The target is a ubiquitin-like domain-containing protein from Microsporidia.

Target sequence: MNIKIKSLIGVEKQIEIEDSATVLSLKQQIEMLETIPPEQQRLIYSGKILTEDGKVLSDYNVNDGCVIQMVLALRGG

Starting minibinder: SSKAEAINLMLEFLAFVASAFPSKKIEKLAKEGEIIALNNFKGFKKIMDLLVKEAEKISDDKEKLKEAKEFKKEVEKEIDLNQ

This is the structural model for those sequences.
């Protein structure tokens, strides 16, 4: 499936990923493309934060053509 | 709470509202909110008020609006602890 990762400033990146992919797999693919560690990635879809890295994206109703918001977590103390 | 944790919560709020209530005005306010969250906490409470008011104007989803208002209160608490 093809999904878009969108920042708050409107920058979009298109990602092709397996329909059976997990949240962690998506974060790892973003890491490969953007050099952002998964632990710094906050992903939000349809008003839900994708908190469970082991869940399949389809469990959050993510499918082809979906837009996922991403914000970066600062490393806190 | 740390300052970084407060900023992360602010950014999550912006992403939540932008995802739950998509519009050009919400997107513009969320962009402004990100700059404020990274540079100046004091303005962020006002941007959250504007976002919730706009969400109320464009949406009749009472459950998501309640979630946004509860999230706003949580963020306000973190801002107060870190000023």
């Amino acid at each position: 499936m093809n999904i878009k990762i969108k920042s708050l400033i409107g920058v979009e990146k298109q990602i092709e990923i397996e329909d059976s992919a997990t949240v962690l797999s998506l974060k790892q693919q973003i890491e490969m493309l953007e050099t952002i560690p998964p632990e710094q990635q906050r992903l939000i879809y349809s008003g839900k934060i994708l908190t469970e890295d082991g869940k399949v994206l389809s469990d959050y109703n993510v499918n082809d053509g979906c837009v996922i918001q991403m914000v970066l977590a600062l490393r806190g103390g | 709470s740390s300052k970084a944790e407060a900023i992360n919560l602010m950014l999550e709020f912006l992403a939540f509202v932008a995802s739950a209530f998509p519009s050009k005005k919400i997107e513009k306010l969320a962009k402004e909110g990100e700059i404020i969250a990274l540079n100046n906490f004091k303005g962020f409470k006002k941007i959250m008020d504007l976002l919730v008011k706009e969400a109320e104007k464009i949406s009749d989803d009472k459950e998501k609006l309640k979630e946004a208002k509860e999230f706003k209160k949580e963020v306000e608490k973190e801002i107060d602890l870190n000023q």

All structures and binding effects described here are computed rather than measured.

## Variant 1: E27W and K31Q

Together, E27W and K31Q in the binder's second helix reduce predicted binding. In the starting design, which is the first baseline, E27 forms a salt bridge with target K6 and K31 rests against target I9. The variant cannot be placed reliably on the target. Losing the charge pair is a plausible cause, though either replacement could be responsible.

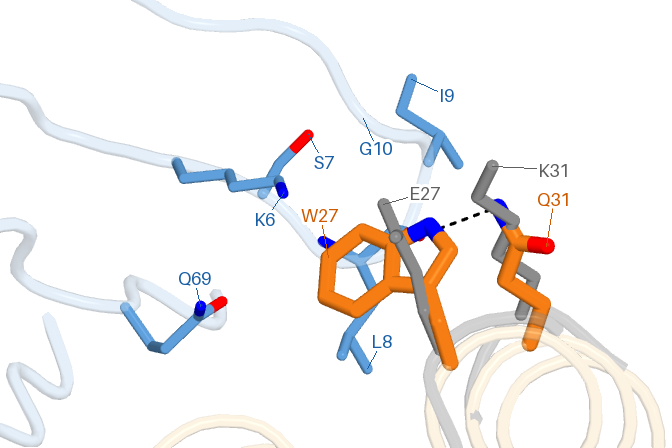
E27W and K31Q near target K6, L8 and I9, with old side chains in gray, new ones in orange and target residues in blue. Throughout, dashed lines are the polar contacts of just the one model drawn; the description keeps to bonds found in a majority of the models.

## Variant 2: K3R and E12I

With K3R and E12I in the first helix, predicted binding is improved. Binder position 3 makes no lasting contact as either residue. E12 forms a salt bridge with target R42, whereas I12 lies against both R42 and target I49. Nonpolar contact may be worth more here than the charge pair, although the two replacements are not separated. Both enter the baseline.

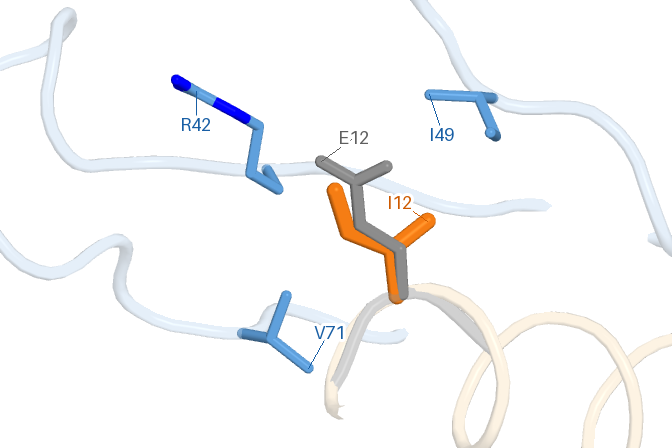
E12I beside target R42, I49 and V71.

## Variant 3: E67G

E67G, in the fourth helix, leaves predicted binding essentially unchanged. Neither glutamate nor glycine engages the target consistently in this design, which fits the neutral result. The baseline keeps E67.

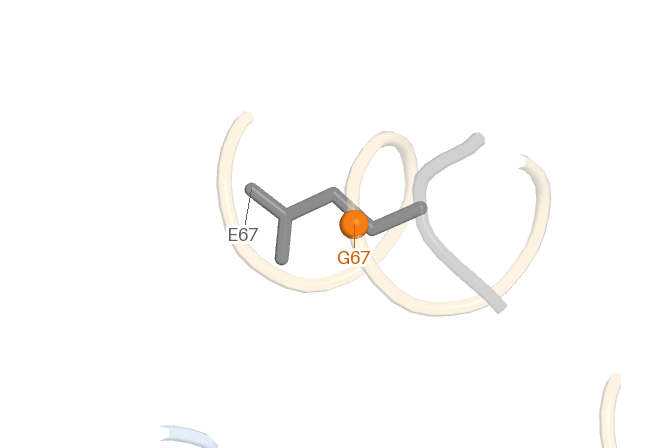
E67G, with no target residue close enough to be drawn.

## Variant 4: I12E and A18P

The variant carrying I12E and A18P underperforms in silico. It gives up the isoleucine that meets target R42 and I49, and puts proline where A18 grazes target Q69. No dependable binding mode emerges. Proline lacks the backbone NH needed for helical hydrogen bonding, so distortion of the first helix may contribute.

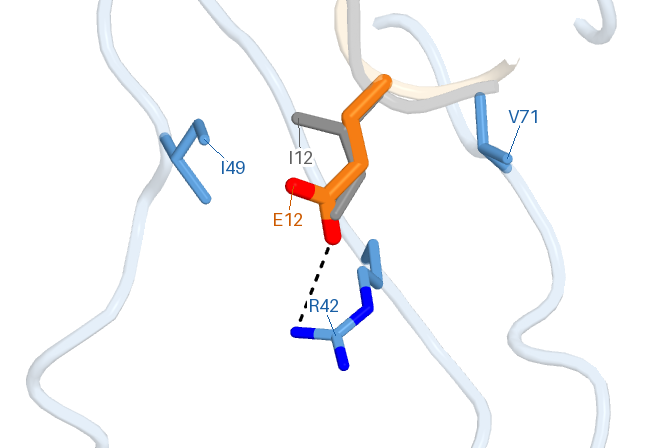
I12E with target R42, I49 and V71.

## Variant 5: A18M

Predicted binding is about the same with A18M. Methionine brushes target L8 as well as Q69, and binder L11 picks up a contact with that same leucine. There seems to be room for a longer, flexible side chain, but the added contacts bring no clear benefit, and A18 stays.

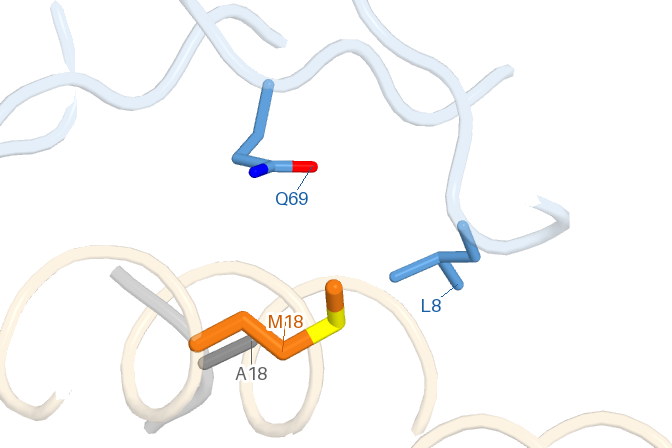
A18M near target L8 and Q69.

## Variant 6: I12F and K31T

Combining I12F with K31T is predicted to weaken binding. In the baseline, I12 meets target R42 and I49, while K31 lies along target L8 and I9. The variant's placement is uncertain. A rigid ring may fit poorly at position 12, or the short threonine may fail to cover what lysine's long carbon chain does.

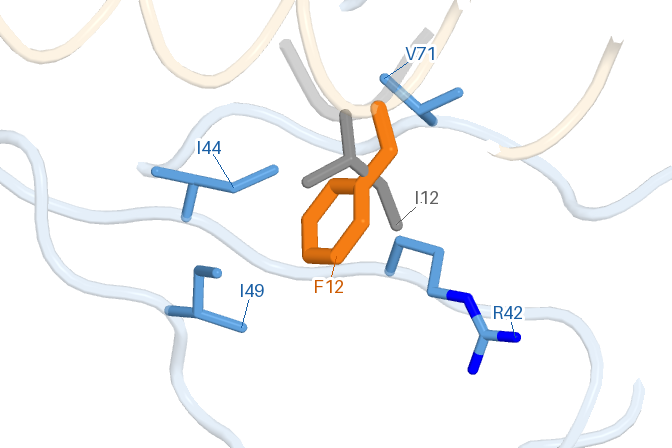
I12F among target R42, I44, I49 and V71.

## Variant 7: A15Q and A18Q

A15Q and A18Q, about a turn apart on the first helix, sharply reduce predicted binding. Binder A15 sits against target I44, while A18 only skims target Q69. The new contacts cannot be assigned reliably. A larger polar side chain could crowd the hydrophobic surface at I44, making position 15 a reasonable but unproven suspect.

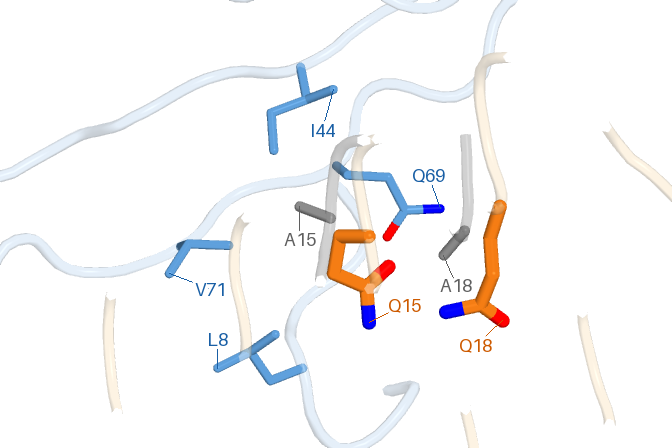
A15Q and A18Q with target L8, I44, Q69 and V71.

## Variant 8: A4I and F16D

With A4I and F16D, the design underperforms by a wide margin in silico. Binder A4 lightly touches the target's tail, L74 to G76, and F16 rests on target G47. Glycine leaves its backbone accessible to a broad side chain, and a short, charged aspartate is probably a poor cover. Without a trustworthy complex, and with two replacements, that remains an inference.

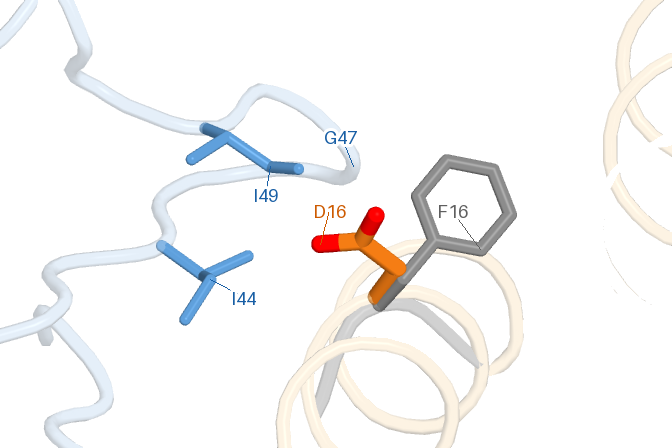
F16D near target I44, G47 and I49, with the variant laid onto the baseline's pose.

## Variant 9: I12Y and L14D

Predicted binding is reduced by I12Y together with L14D. The baseline uses I12 against target R42 and I49, and L14 against target L8; the variant has no well-defined position. Tyrosine adds bulk, and aspartate brings a charge to a leucine pairing, where shedding water would be costly. Either could account for the decline.

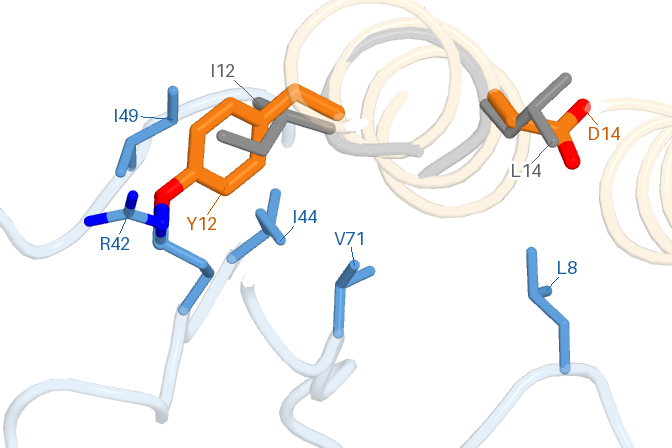
I12Y and L14D with target L8, R42, I44 and I49.

## Variant 10: I12E and A18H

The pair I12E and A18H is predicted to weaken binding greatly. Isoleucine again disappears from beside target R42 and I49, while a polar ring replaces the alanine near target Q69. The drop exceeds that of variant 4, which shares I12E, suggesting that position 18 matters despite its slight contact. The modelled complex is too uncertain to show why.

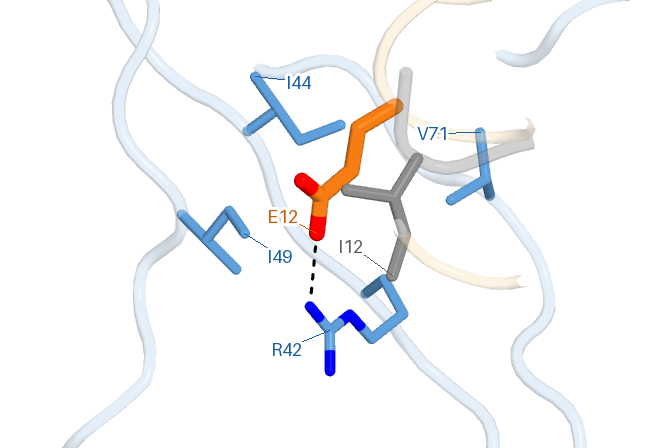
I12E facing target R42, I44, I49 and V71.

## Variant 11: A4E and E34K

Introducing A4E and E34K lowers predicted binding. Binder A4 borders the target's tail, and E34, on the second helix, leans on target L8. Both replacements alter charge, but neither original residue forms a salt bridge with the target. The variant yields no reliable arrangement, and the contacts do not explain the loss.

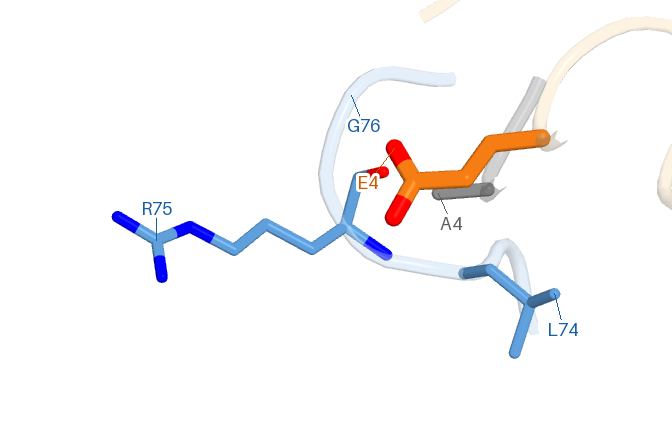
A4E beside target L74, R75 and G76.

## Variant 12: E27R

On its own, E27R underperforms in silico. It replaces the acidic partner of target K6 with a positive side chain, and the binder no longer docks convincingly. Alongside variant 1, this suggests that the salt bridge is useful, since neither tryptophan nor arginine can form it.

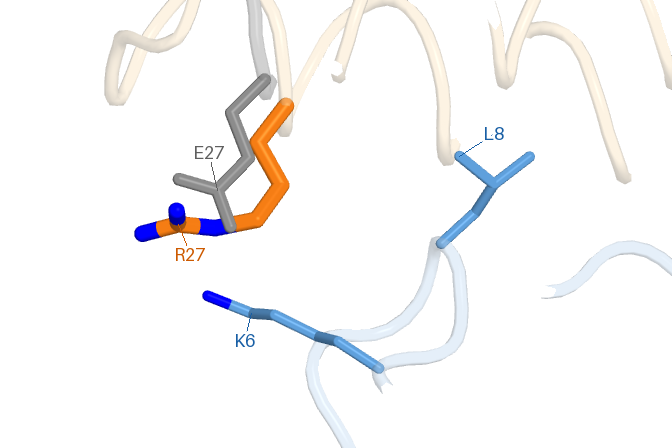
E27R near target K6 and L8.

## Variant 13: E34Y

E34Y is predicted to strengthen binding substantially. Where glutamate contacts only target L8, tyrosine reaches both L8 and I9. These neighboring loop residues offer a hydrophobic surface, which an aromatic ring probably covers better than a carboxylate does. As the sole replacement, E34Y accounts for the gain, and it joins K3R and E12I in the baseline.

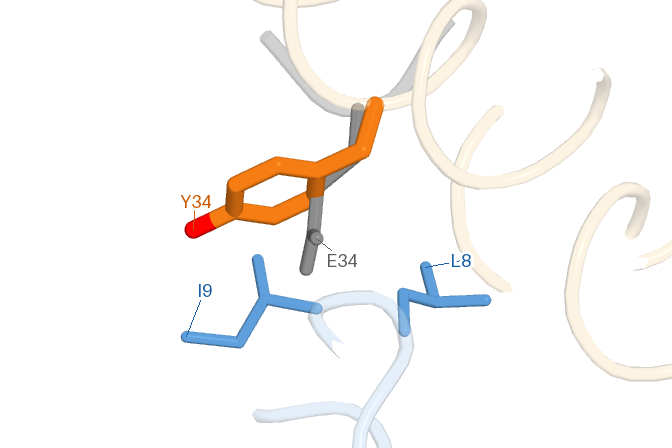
E34Y against target L8 and I9.

## Variant 14: L11F and I12E

L11F with I12E reduces predicted binding. Binder L11 touches target L8 and V71; phenylalanine keeps V71 but trades L8 for target L74. E12 restores the salt bridge to target R42 and still touches I49, while binder S19 gains a hydrogen bond to the backbone of target S46. These polar gains apparently fail to offset the altered nonpolar fit, though the cost cannot be assigned to one replacement.

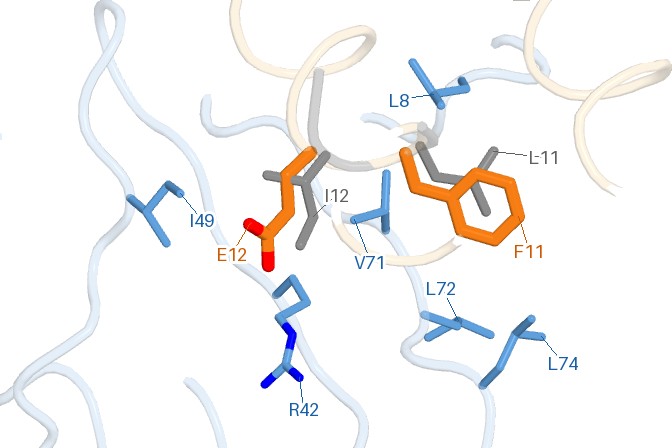
L11F and I12E with target L8, R42, I49, V71 and L74.

## Variant 15: S19T

After S19T in the first helix, predicted binding is greatly reduced. Serine nestles against target I44 and Y45 and hydrogen bonds to the backbone of target G47. Threonine keeps that bond and the I44 contact, but meets target S46 and Q69 instead of Y45. Its extra methyl group may disturb a close fit against the loop, showing how much a conservative replacement can matter.

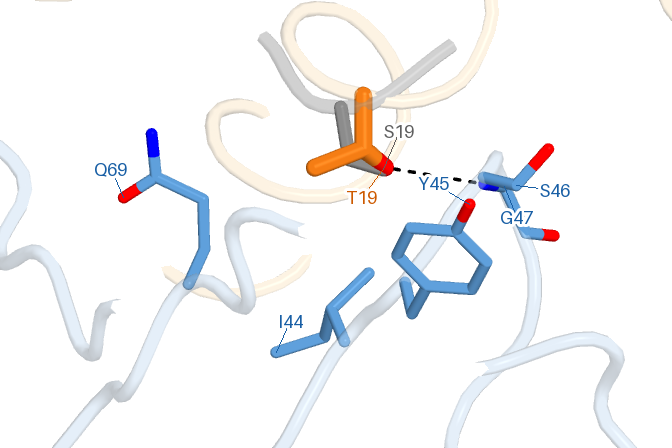
S19T among target I44, Y45, S46, G47 and Q69.

## Variant 16: F16M and N40D

The combination of F16M and N40D outperforms the baseline in silico. Methionine covers target G47 as phenylalanine does, and binder loop position 40 has no persistent contact either way. On the fourth helix, K64 gains a hydrogen bond to target S46, and E67 a salt bridge with target K48. The flexible methionine might let that helix settle closer, but N40D could also act indirectly. Both are carried forward.

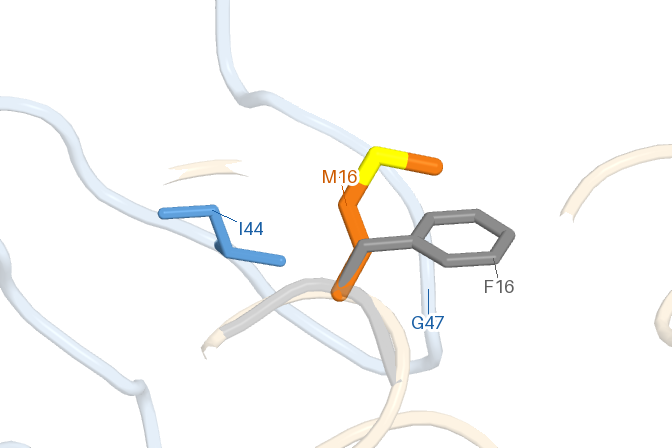
F16M beside target I44 and G47.

## Variant 17: M16R and A18G

Predicted binding falls steeply with M16R and A18G. Binder M16 covers target G47 and A18 lies at the edge of target Q69, but their replacements cannot be positioned with confidence. Arginine brings charge to a site that seems to prefer nonpolar cover, while glycine tends to destabilize helices. Both effects may contribute.

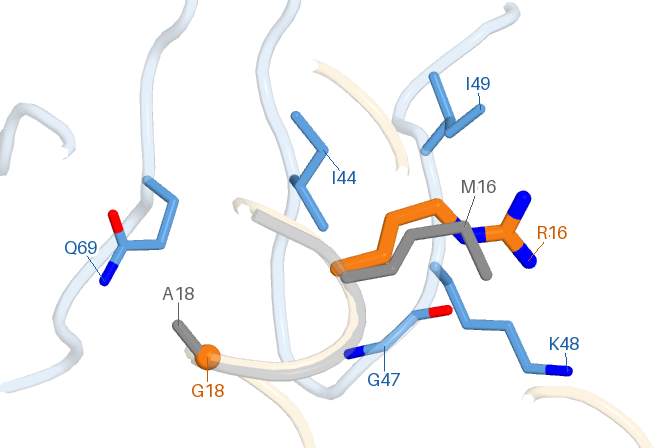
M16R and A18G near target I44, G47, K48 and Q69, with the variant laid onto the baseline's pose.

## Variant 18: I12F

I12F alone is predicted to weaken binding severely. In this baseline, I12 contacts target I49. Phenylalanine also reaches target R42 and V71, and binder S19 gains a hydrogen bond to the backbone of target S46. However, binder L11 loses its contact with V71. The ring may displace its neighbor, so touching more residues need not mean fitting better.

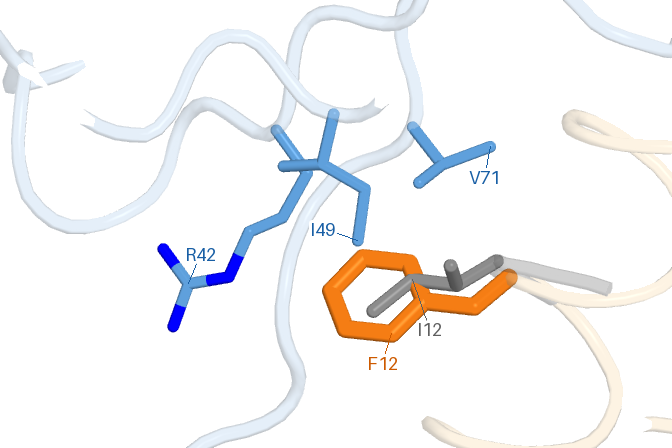
I12F against target R42, I49 and V71.

## Variant 19: N8M

N8M, in the first helix, underperforms in silico. Binder N8 lies against target A73 and L74 and hydrogen bonds to the L74 backbone. Methionine retains only the A73 contact. Lacking asparagine's amide, it probably holds the target's tail less well, and N8 stays.

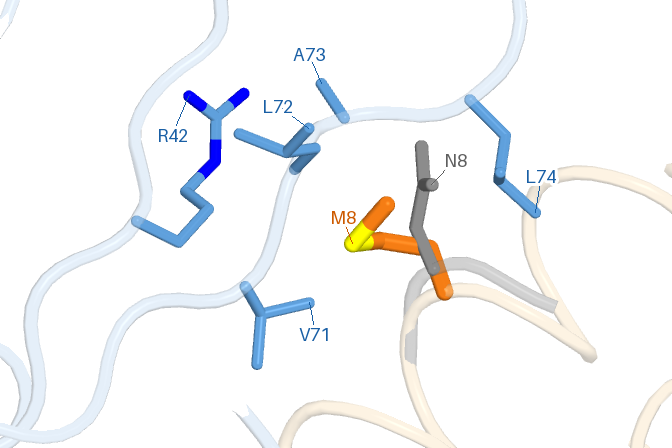
N8M near target L72, A73 and L74.

## The resulting design

The best design is variant 16, which carries K3R, E12I, F16M, E34Y and N40D. Its predicted binding is greatly improved over the start, and its interface is modelled with confidence.

Final sequence: SSRAEAINLMLIFLAMVASAFPSKKIEKLAKEGYIIALNDFKGFKKIMDLLVKEAEKISDDKEKLKEAKEFKKEVEKEIDLNQ

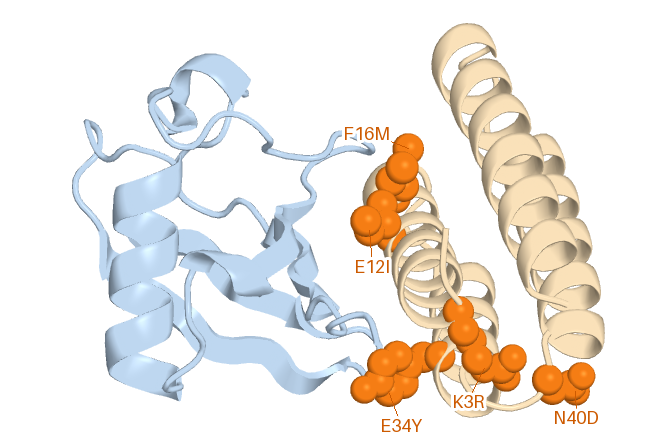
The final complex, with the target in pale blue, the binder in pale orange and side chains that differ from the start as orange spheres.

## What this target wants

The predictions favor a mostly nonpolar face on the binder's first helix: I7 on target L74, L11 on V71, I12 on I49, L14 on L8, A15 on I44 and M16 on G47. Isoleucine suits position 12 far better than phenylalanine. The case for a small residue at 15 and uncharged ones at 14 and 16 rests on paired replacements. On the second helix, tyrosine at 34, covering target L8 and I9, gives the clearest gain, with binder K31 also resting on I9.

Around this core, the predictions favor precise polar partners: binder N8 for the backbone of target L74, the small S19 for the backbone of target G47, and acidic E27 for target K6. Binder K64 and E67 add links to target S46 and K48, though their separate worth in the final design is untested.

The replacements most clearly disfavored are phenylalanine at 12 and threonine at 19, followed by methionine at 8 and arginine at 27. More tentatively, the predictions argue against charges in the nonpolar face, and against proline or glycine at position 18 within the first helix.